The target was dynein light chain Tctex-type 1 from Alveolata: MDDEGENEFVTEQVQEIAKHAINSTLTNVTYTREKVNQWCQQIIDSCLKELSKLDKPFKYCVTCIIMQKNGAPLHTAATAFWDTKTDGLCCMQVGNDTMDCIVTIYAMQI

The starting antibody Fv, numbered sequentially along its heavy (H:) and light (L:) chains, was: VH: DVQLQESGPSLVKPSQTLSLTCSVTGDSRRSNAWSWIRKFPGNRLEYMGYVLNSGSTKYNPSLKSRISITRDTSKNQYYLDLNSVTTEDTATYYCANGSLKYWGQGTLVTVSA VL: DIVLTQSPATLSVTPGNSVSLSCRASQSVDKYLHWYQQKSHESPRLLIKYATELLSGIPSRFSGSGSGTDFTLSINSVETEDFGMYFCQQDHSGPDTFGGGTKLEIK

Structure prediction before any mutation:
């Protein structure tokens, strides 16, 4: 299929999008309780914009968790009821000095 | 494929609001973002901003206080408002999808008294 | 804002010859550099995305190279339909920006 690779979910590509979105929002900022909801929304919007630029036939869901680095543990897991041949999932964690950010991106082919 | 077309006035007076509509037809399911770009006399292109299907926007900081991009997803239409225009806003205005792969034909807007 | 400087401003070529167009960014844009063609009275046409990825339907005589700050669009064996303006665009950081363009004209 000569266009099969154009339409496939590529984990590394989606991971790079998530990493870029996190870094462009959280670089040089320190945890601020009053701003974290805004930062989550900014990261989600950036992810959705960059994913749309791929021009691939997916619907996307994006979640964003920001956690202050204070020693508390966090465990998370994600899955979806999907088509394993066409759909994909990416979970990306990036931190700075005061925060960890976890972005999960679900891609379900249309 | 997706087709986009700009519509609106070709002449706007200084200090007024320039308002344009982008109408989208065809298979738009792959697109989550809709952009406005303008081309000035002399071939300089400026990216103005975008709106996501969710309604979230991001604008070029040079236009931030004057620009509004909105949408009506039920009509598959996307709107540009640019306030307080001057003759320096004379340009050809394009709408495009988020990847800038699909462009409208462009519409020339002249700002003059 | 990231400034994209295209050179030369005008490039005269005899059809059949090959050319290279330069785009330089004021800071790294990684691979987030895209090339467009715009002919008179037409909308821009995306040729290459992510520095090197040729869009479906674009002739294989077009190619892109580079990363970071230095990028090149190459056209092997220019055809008469290739004359027009060529723009680079980045979407890596800040507002998207475009280069000033290179006009490709018949010699």
């Amino acid at each position: 299929m000569d266009d099969e690779g154009e339409n496939e979910f590529v984990t590394e590509q989606v991971q790079e999008i998530a990493k870029h979105a996190i870094n462009s929002t959280l670089t040089n900022v320190t945890y601020t309780r009053e701003k974290v909801n805004q930062w989550c929304q900014q990261i989600i919007d950036s992810c959705l914009k960059e994913l749309s630029k791929l021009d691939k036939p997916f619907k996307y869901c994006v979640t964003c968790i920001i956690m202050q680095k204070n020693g508390a543990p966090l465990h998370t897991a994600a899955t979806a009821f999907w088509d394993t041949k066409t759909d994909g999932l990416c979970c990306m964690q990036v931190g700075n000095d005061t925060m960890d950010c976890i972005v999960t991106i679900y891609a379900m082919q249309i | 494929d997706v087709q986009l077309q700009e519509s609106g006035p070709s002449l706007v007076k200084p200090s007024q609001t320039l308002s344009l509509t982008c109408s989208v037809t065809g298979d738009s399911r792959r697109s989550n973002a809709w952009s406005w770009i303008r081309k000035f006399p002399g071939n300089r292109l400026e990216y103005m901003g975008y709106v996501l299907n969710s309604g979230s926007t991001k604008y070029n900081p040079s236009l931030k206080s004057r620009i509004s991009i909105t949408r009506d997803t039920s009509k598959n239409q996307y709107y540009l408002d640019l306030n307080s225009v001057t003759t320096e806003d004379t340009a050809t205005y394009y709408c495009a999808n988020g990847s800038l792969k699909y462009w409208g034909q462009g519409t020339l807007v002249t700002v003059s008294a | 804002d990231i400034v994209l400087t295209q050179s030369p401003a005008t490039l005269s070529v005899t059809p059949g010859n090959s050319v290279s167009l330069s785009c330089r960014a004021s800071q790294s844009v990684d691979k987030y550099l895209h090339w467009y063609q715009q002919k008179s009275h037409e909308s821009p046409r995306l040729l290459i995305k992510y520095a090197t990825e040729l869009l479906s339907g674009i002739p294989s005589r077009f190619s892109g190279s580079g990363s970071g700050t230095d990028f090149t669009l190459s056209i092997n064996s220019v055809e008469t339909e290739d004359f027009g303006m060529y723009f680079c665009q980045q979407d890596h950081s800040g507002p998207d920006t475009f280069g000033g363009g290179t006009k490709l004209e018949i010699k």

Every structure and binding effect here was predicted by computer, not measured.

Predicted affinity after H:A33E/H:G98P stood below that of the starting design, which remained the working design. In CDR-H1, H:Glu33 added a salt bridge to alanine's packing against the target's Lys49 (unprefixed residues belong to the target). In CDR-H3, however, H:Pro98 lost glycine's faint contact with Lys49, Ser52 and Lys53, and H:Ser99 lost its hydrogen bond to Asp55. Proline's rigid backbone may have cost more than the charge pair gained.

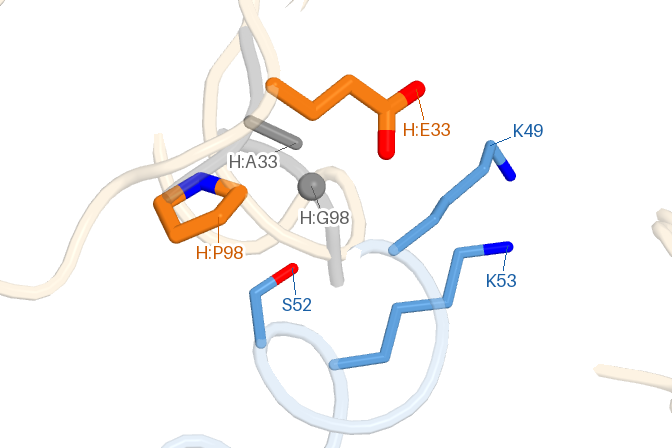
H:A33E/H:G98P near Lys49, Ser52 and Lys53, with old side chains gray, new ones orange and target residues blue. Throughout, dashed lines are the polar contacts of just the one model drawn; some don't hold up in repeat predictions, and the text doesn't count them.

Should the binder carry H:N32G/L:H92Y, the prediction ran, its affinity would rise, and this variant became the working design. H:Asn32 had only grazed Leu48 and Ser52 on a target helix; glycine grazed Ser52 alone. In CDR-L3, L:Tyr92 kept histidine's backbone hydrogen bond to His20 and also packed against it. Less bulk at the first site and a larger ring at the second could both have helped.

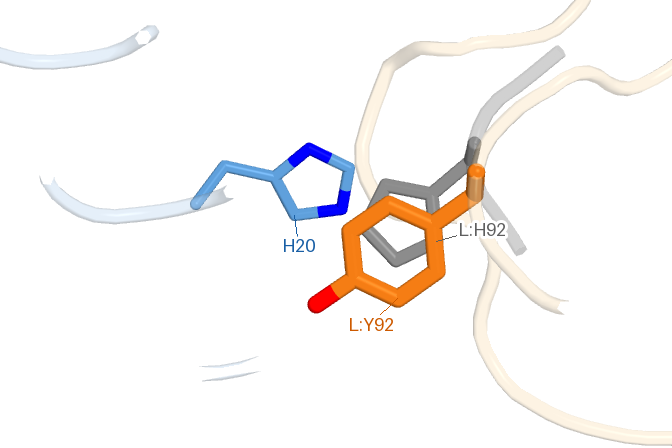
L:H92Y beside the target's His20.

H:L52F/H:G98M/H:S99V probably impaired binding, by the model's account, and was dropped. In CDR-H2, H:Leu52 had rested on Asp45 and Lys49; phenylalanine traded Lys49 for Leu48. H:Met98 packed against Lys49, while H:Val99 lay against Ser52 and Lys53 but lacked serine's hydroxyl for bonding to Asp55. The binder shifted on the target, suggesting that the larger side chains together did not fit.

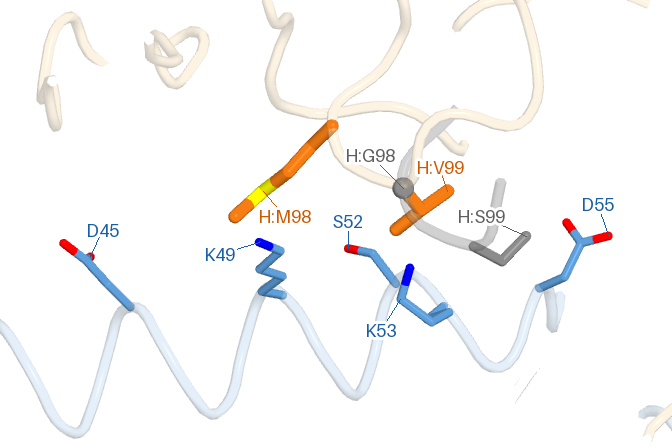
H:S99V and H:G98M with Asp45, Lys49, Ser52, Lys53 and Asp55.

The computed affinity of the H:G32N/L:D30S variant, set against the working design, came out behind. L:Ser30 removed a negative charge from near Glu16, and the restored H:Asn32 hydrogen-bonded to Ser52. Both looked favorable, so the contacts explained little, although H:Arg30 stopped packing against Asp55. The edits were not kept.

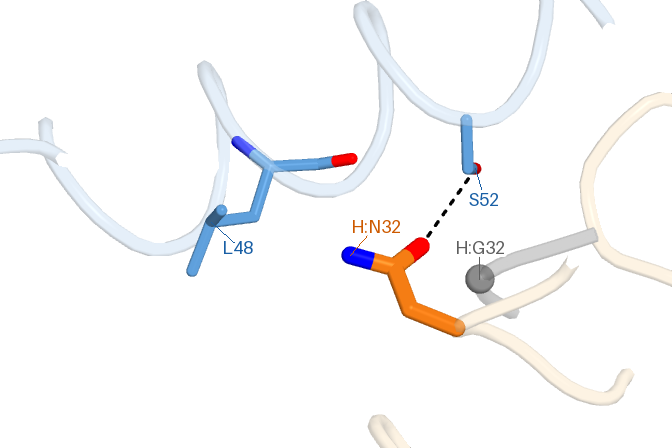
H:G32N near Leu48 and Ser52.

For the L:K31R/L:E53T/L:Y92F variant, predicted affinity stayed about level, leaving the working design unchanged. In CDR-L1, L:Lys31 had formed a salt bridge with Glu16, which arginine only brushed. Neither residue at L:53 in CDR-L2 held a steady contact. L:Phe92 reproduced tyrosine's contacts with His20, so the hydroxyl seemed dispensable.

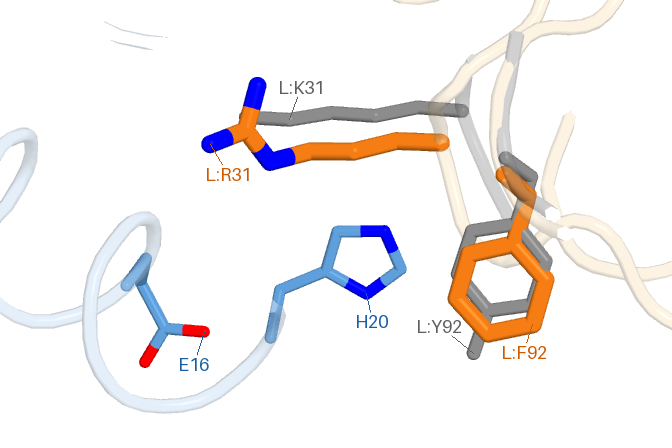
L:Y92F and L:K31R with Glu16 and His20.

The H:R29L/H:S31I variant was expected to bind more weakly than the working design and was set aside. H:Arg29 had packed against Ile110 at the target's C-terminus, and H:Ser31 had lightly touched Asp55. Neither hydrophobic replacement found a lasting partner, and neighboring H:Arg30 lost its hydrogen bonds to Asn7 and the Asp55 backbone. This stretch of CDR-H1 apparently suited polar residues.

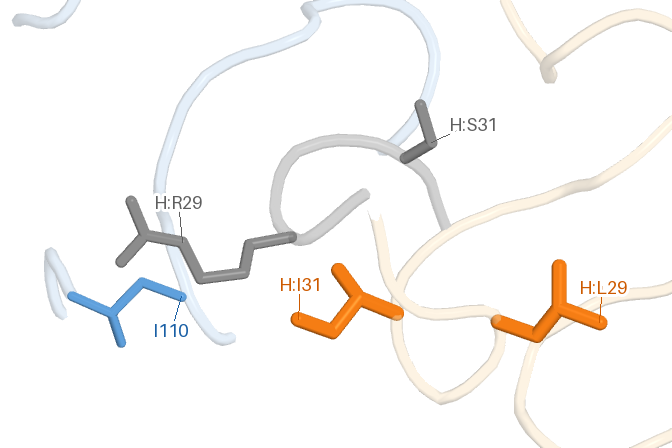
H:R29L/H:S31I near Ile110, with the old binder laid onto the new pose.

Modelled affinity after L:K31L/L:Y32N stood roughly level with that of the working design, which was retained. L:Leu31 gave up the Glu16 salt bridge, and L:Asn32 skimmed Lys53 where tyrosine had packed against His20. Hydrogen bonds from H:Tyr47 to Lys49 and L:Tyr92 to His20 also vanished. A new backbone hydrogen bond from L:Asp91 to Lys53 may have compensated.

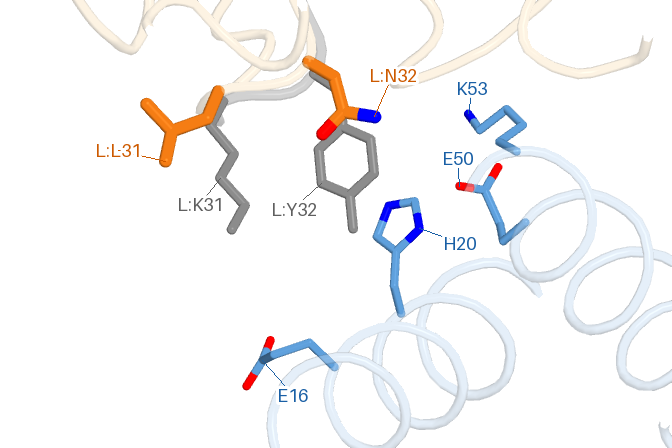
L:Y32N and L:K31L with Glu16, His20, Glu50 and Lys53.

With H:L52V/L:D91T, the binder's affinity was predicted to fall steeply, and the pair was discarded. Valine shortened the side chain that had lain against Asp45 and Lys49, while threonine removed the charge with which L:Asp91, in CDR-L3, had formed a salt bridge to Lys53. The variant could not be placed reliably on the target, so its contacts were unknown.

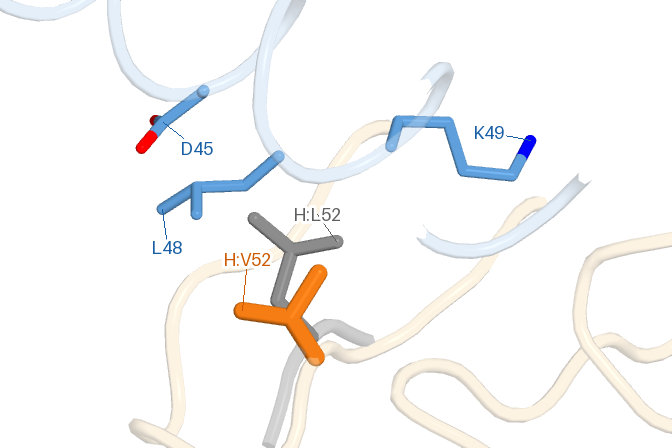
H:L52V with Asp45, Leu48 and Lys49, the variant laid onto the earlier design's pose.

H:Y50H/L:D91Q probably impaired binding severely in the model and was also dropped. H:Tyr50 of CDR-H2 had packed against Lys49, and histidine offered a smaller ring; glutamine again neutralized L:91. No trustworthy binding arrangement emerged. That both variants lacking L:Asp91 fared so badly pointed to its Lys53 salt bridge as an anchor, though each carried another edit.

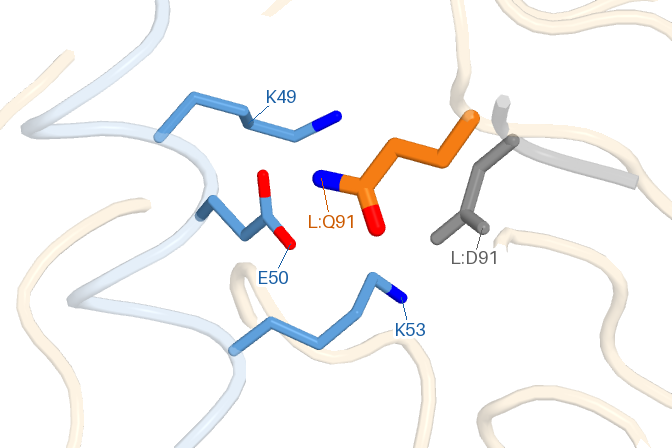
L:D91Q with Lys49, Glu50 and Lys53.

Set against the working design, the predicted affinity of the H:G32N/L:D96E variant came out behind, so nothing was carried forward. The longer L:Glu96 reached Lys49 for a salt bridge that aspartate had not made, and H:Asn32 bonded to Ser52 through side chain and backbone. Yet hydrogen bonds from H:Arg30 to Asn7 and H:Asn97 to Asp55 disappeared. Asparagine at H:32 had now accompanied two setbacks, perhaps by displacing its neighbors.

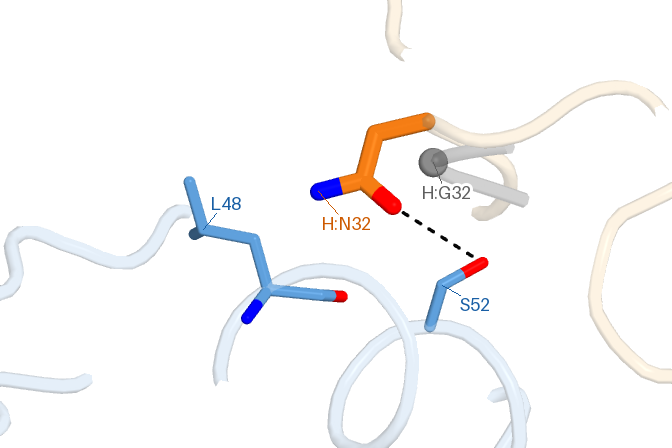
H:G32N beside Leu48 and Ser52.

For the H:R30A/L:K31N variant, computed affinity stayed about level, and the working design stood. H:Arg30 had hydrogen-bonded to Asn7 and the Asp55 backbone and lain along the Asp55–Pro57 loop; alanine kept only packing against Asp55 and Lys56. L:Asn31 lost the Glu16 salt bridge. Those polar contacts seemingly added little, perhaps because water competed for them.

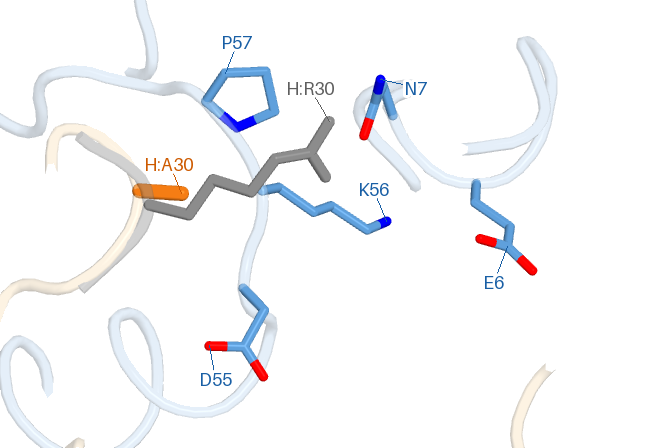
H:R30A with Glu6, Asn7, Asp55, Lys56 and Pro57.

The H:S54T/H:G98A variant was expected to bind more tightly and became the working design. H:Thr54 in CDR-H2 just reached Leu48, where serine had made no steady contact. H:Ala98 turned glycine's glancing touch into packing against Ser52 and Lys53. Meanwhile, H:Ser31 and the backbones of H:Gly32 and H:Ala33 gained hydrogen bonds to Ser52. A methyl group at H:98 plausibly filled a gap that suited neither proline nor methionine, though threonine may have contributed.

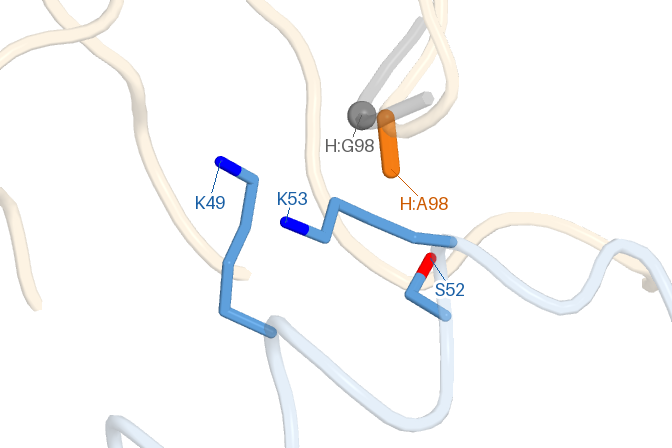
H:G98A with Lys49, Ser52 and Lys53.

Predicted affinity after H:G32L/H:S99G/L:Y32D stood far below that of the working design, which was kept. H:Leu32 retained the backbone bond to Ser52 and packed against it and Leu48, but H:Ser31 and H:Ala33 lost their Ser52 bonds, suggesting crowding. H:Gly99 surrendered serine's Asp55 bond and most of its contact with Lys53. L:Asp32 touched nothing steadily, placing a negative charge where tyrosine had brushed the acidic Glu16.

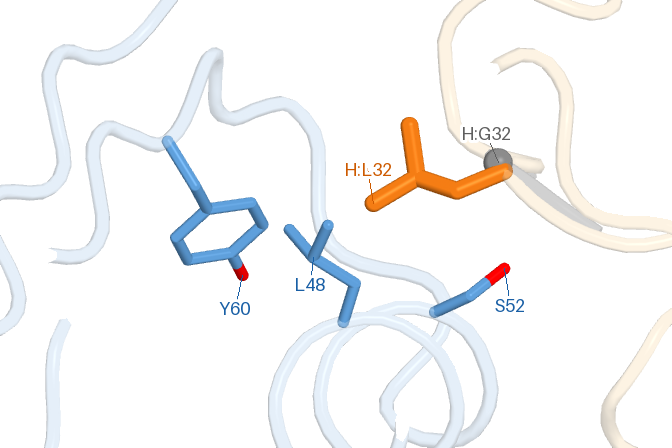
H:G32L with Leu48, Ser52 and Tyr60.

Should the binder carry L:E53T/L:Y92R/L:S93P, the model indicated, its affinity would rise, and all three edits entered the working design. L:Arg92 exchanged tyrosine's backbone hydrogen bond to His20 for packing against that residue and salt bridges to Glu16 and Glu50. Positions L:53 and L:93 made no steady contact before or after. Arginine's long, positive side chain was the likeliest contributor, though it was never tested alone.

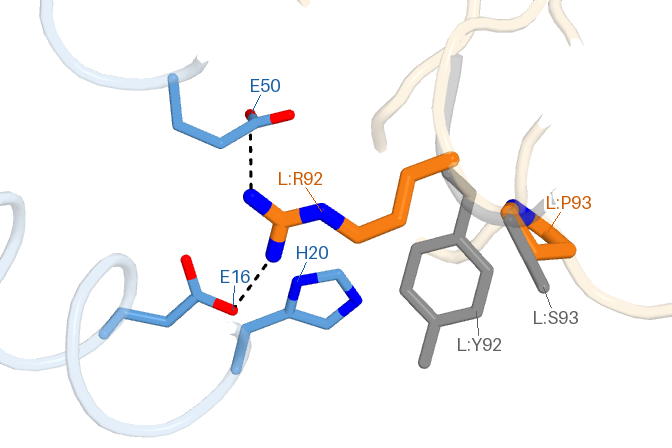
L:Y92R and L:S93P with Glu16, His20 and Glu50.

H:R30P/H:L52A probably impaired modelled binding and was not adopted. H:Pro30 only grazed Ser52 and Lys56, losing arginine's hold on Asn7 and the Asp55 loop, while H:Ala52 no longer reached Asp45 or Lys49. H:Ala33 also lost its Ser52 bond, and H:Ala98 its packing against Lys53. Since alanine had been tolerated at H:30, proline's backbone constraint or the missing leucine seemed more responsible than the missing arginine.

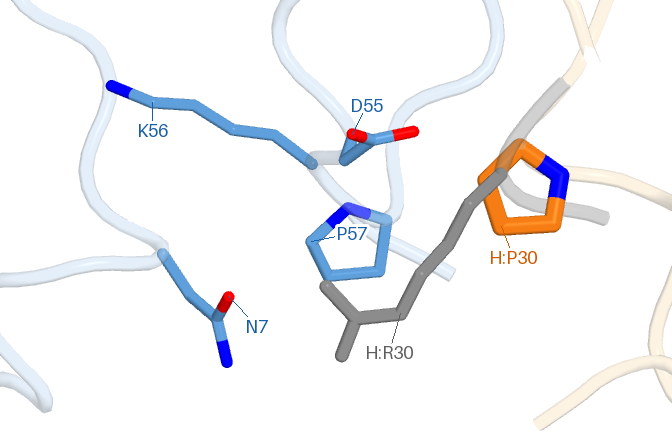
H:R30P with Asn7, Asp55, Lys56 and Pro57.

The best design overall carried H:N32G/H:S54T/H:G98A and L:E53T/L:H92R/L:S93P, and was predicted to bind far better than the start, with a confidently modelled interface: VH: DVQLQESGPSLVKPSQTLSLTCSVTGDSRRSGAWSWIRKFPGNRLEYMGYVLNTGSTKYNPSLKSRISITRDTSKNQYYLDLNSVTTEDTATYYCANASLKYWGQGTLVTVSA VL: DIVLTQSPATLSVTPGNSVSLSCRASQSVDKYLHWYQQKSHESPRLLIKYATTLLSGIPSRFSGSGSGTDFTLSINSVETEDFGMYFCQQDRPGPDTFGGGTKLEIK

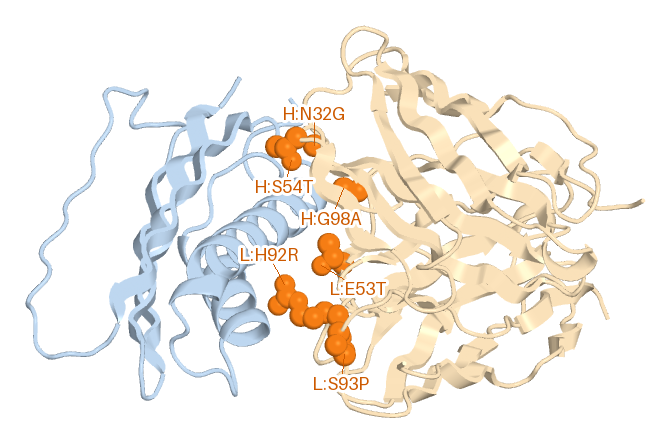
The final complex, with the target pale blue, the binder pale orange and side chains that differ from the start as orange spheres.

The predictions favored a close fit along the target's Asp45–Lys53 helix, with the caveat that edits were always tested in groups. Lys53 was best met by the negative L:Asp91, and Lys49 by packing from aromatic H:Tyr50 and medium-sized, hydrophobic H:Leu52. Around Ser52, small residues were preferred: glycine at H:32 and alanine at H:98, with H:Ser31 and the CDR-H1 backbone supplying hydrogen bonds. Asp55 suited the polar H:Asn97 and H:Ser99, while Glu16, His20 and Glu50 favored a long positive side chain at L:92. Position L:31 was permissive, and H:30 accepted alanine.

The predictions argued against neutralizing L:91, resizing H:52, enlarging H:32, removing the H:99 hydroxyl, placing proline at H:30 or H:98, and making H:29 and H:31 hydrophobic together. Extra salt bridges to Lys49 brought no predicted net gain in variants that also lost hydrogen bonds to Asp55.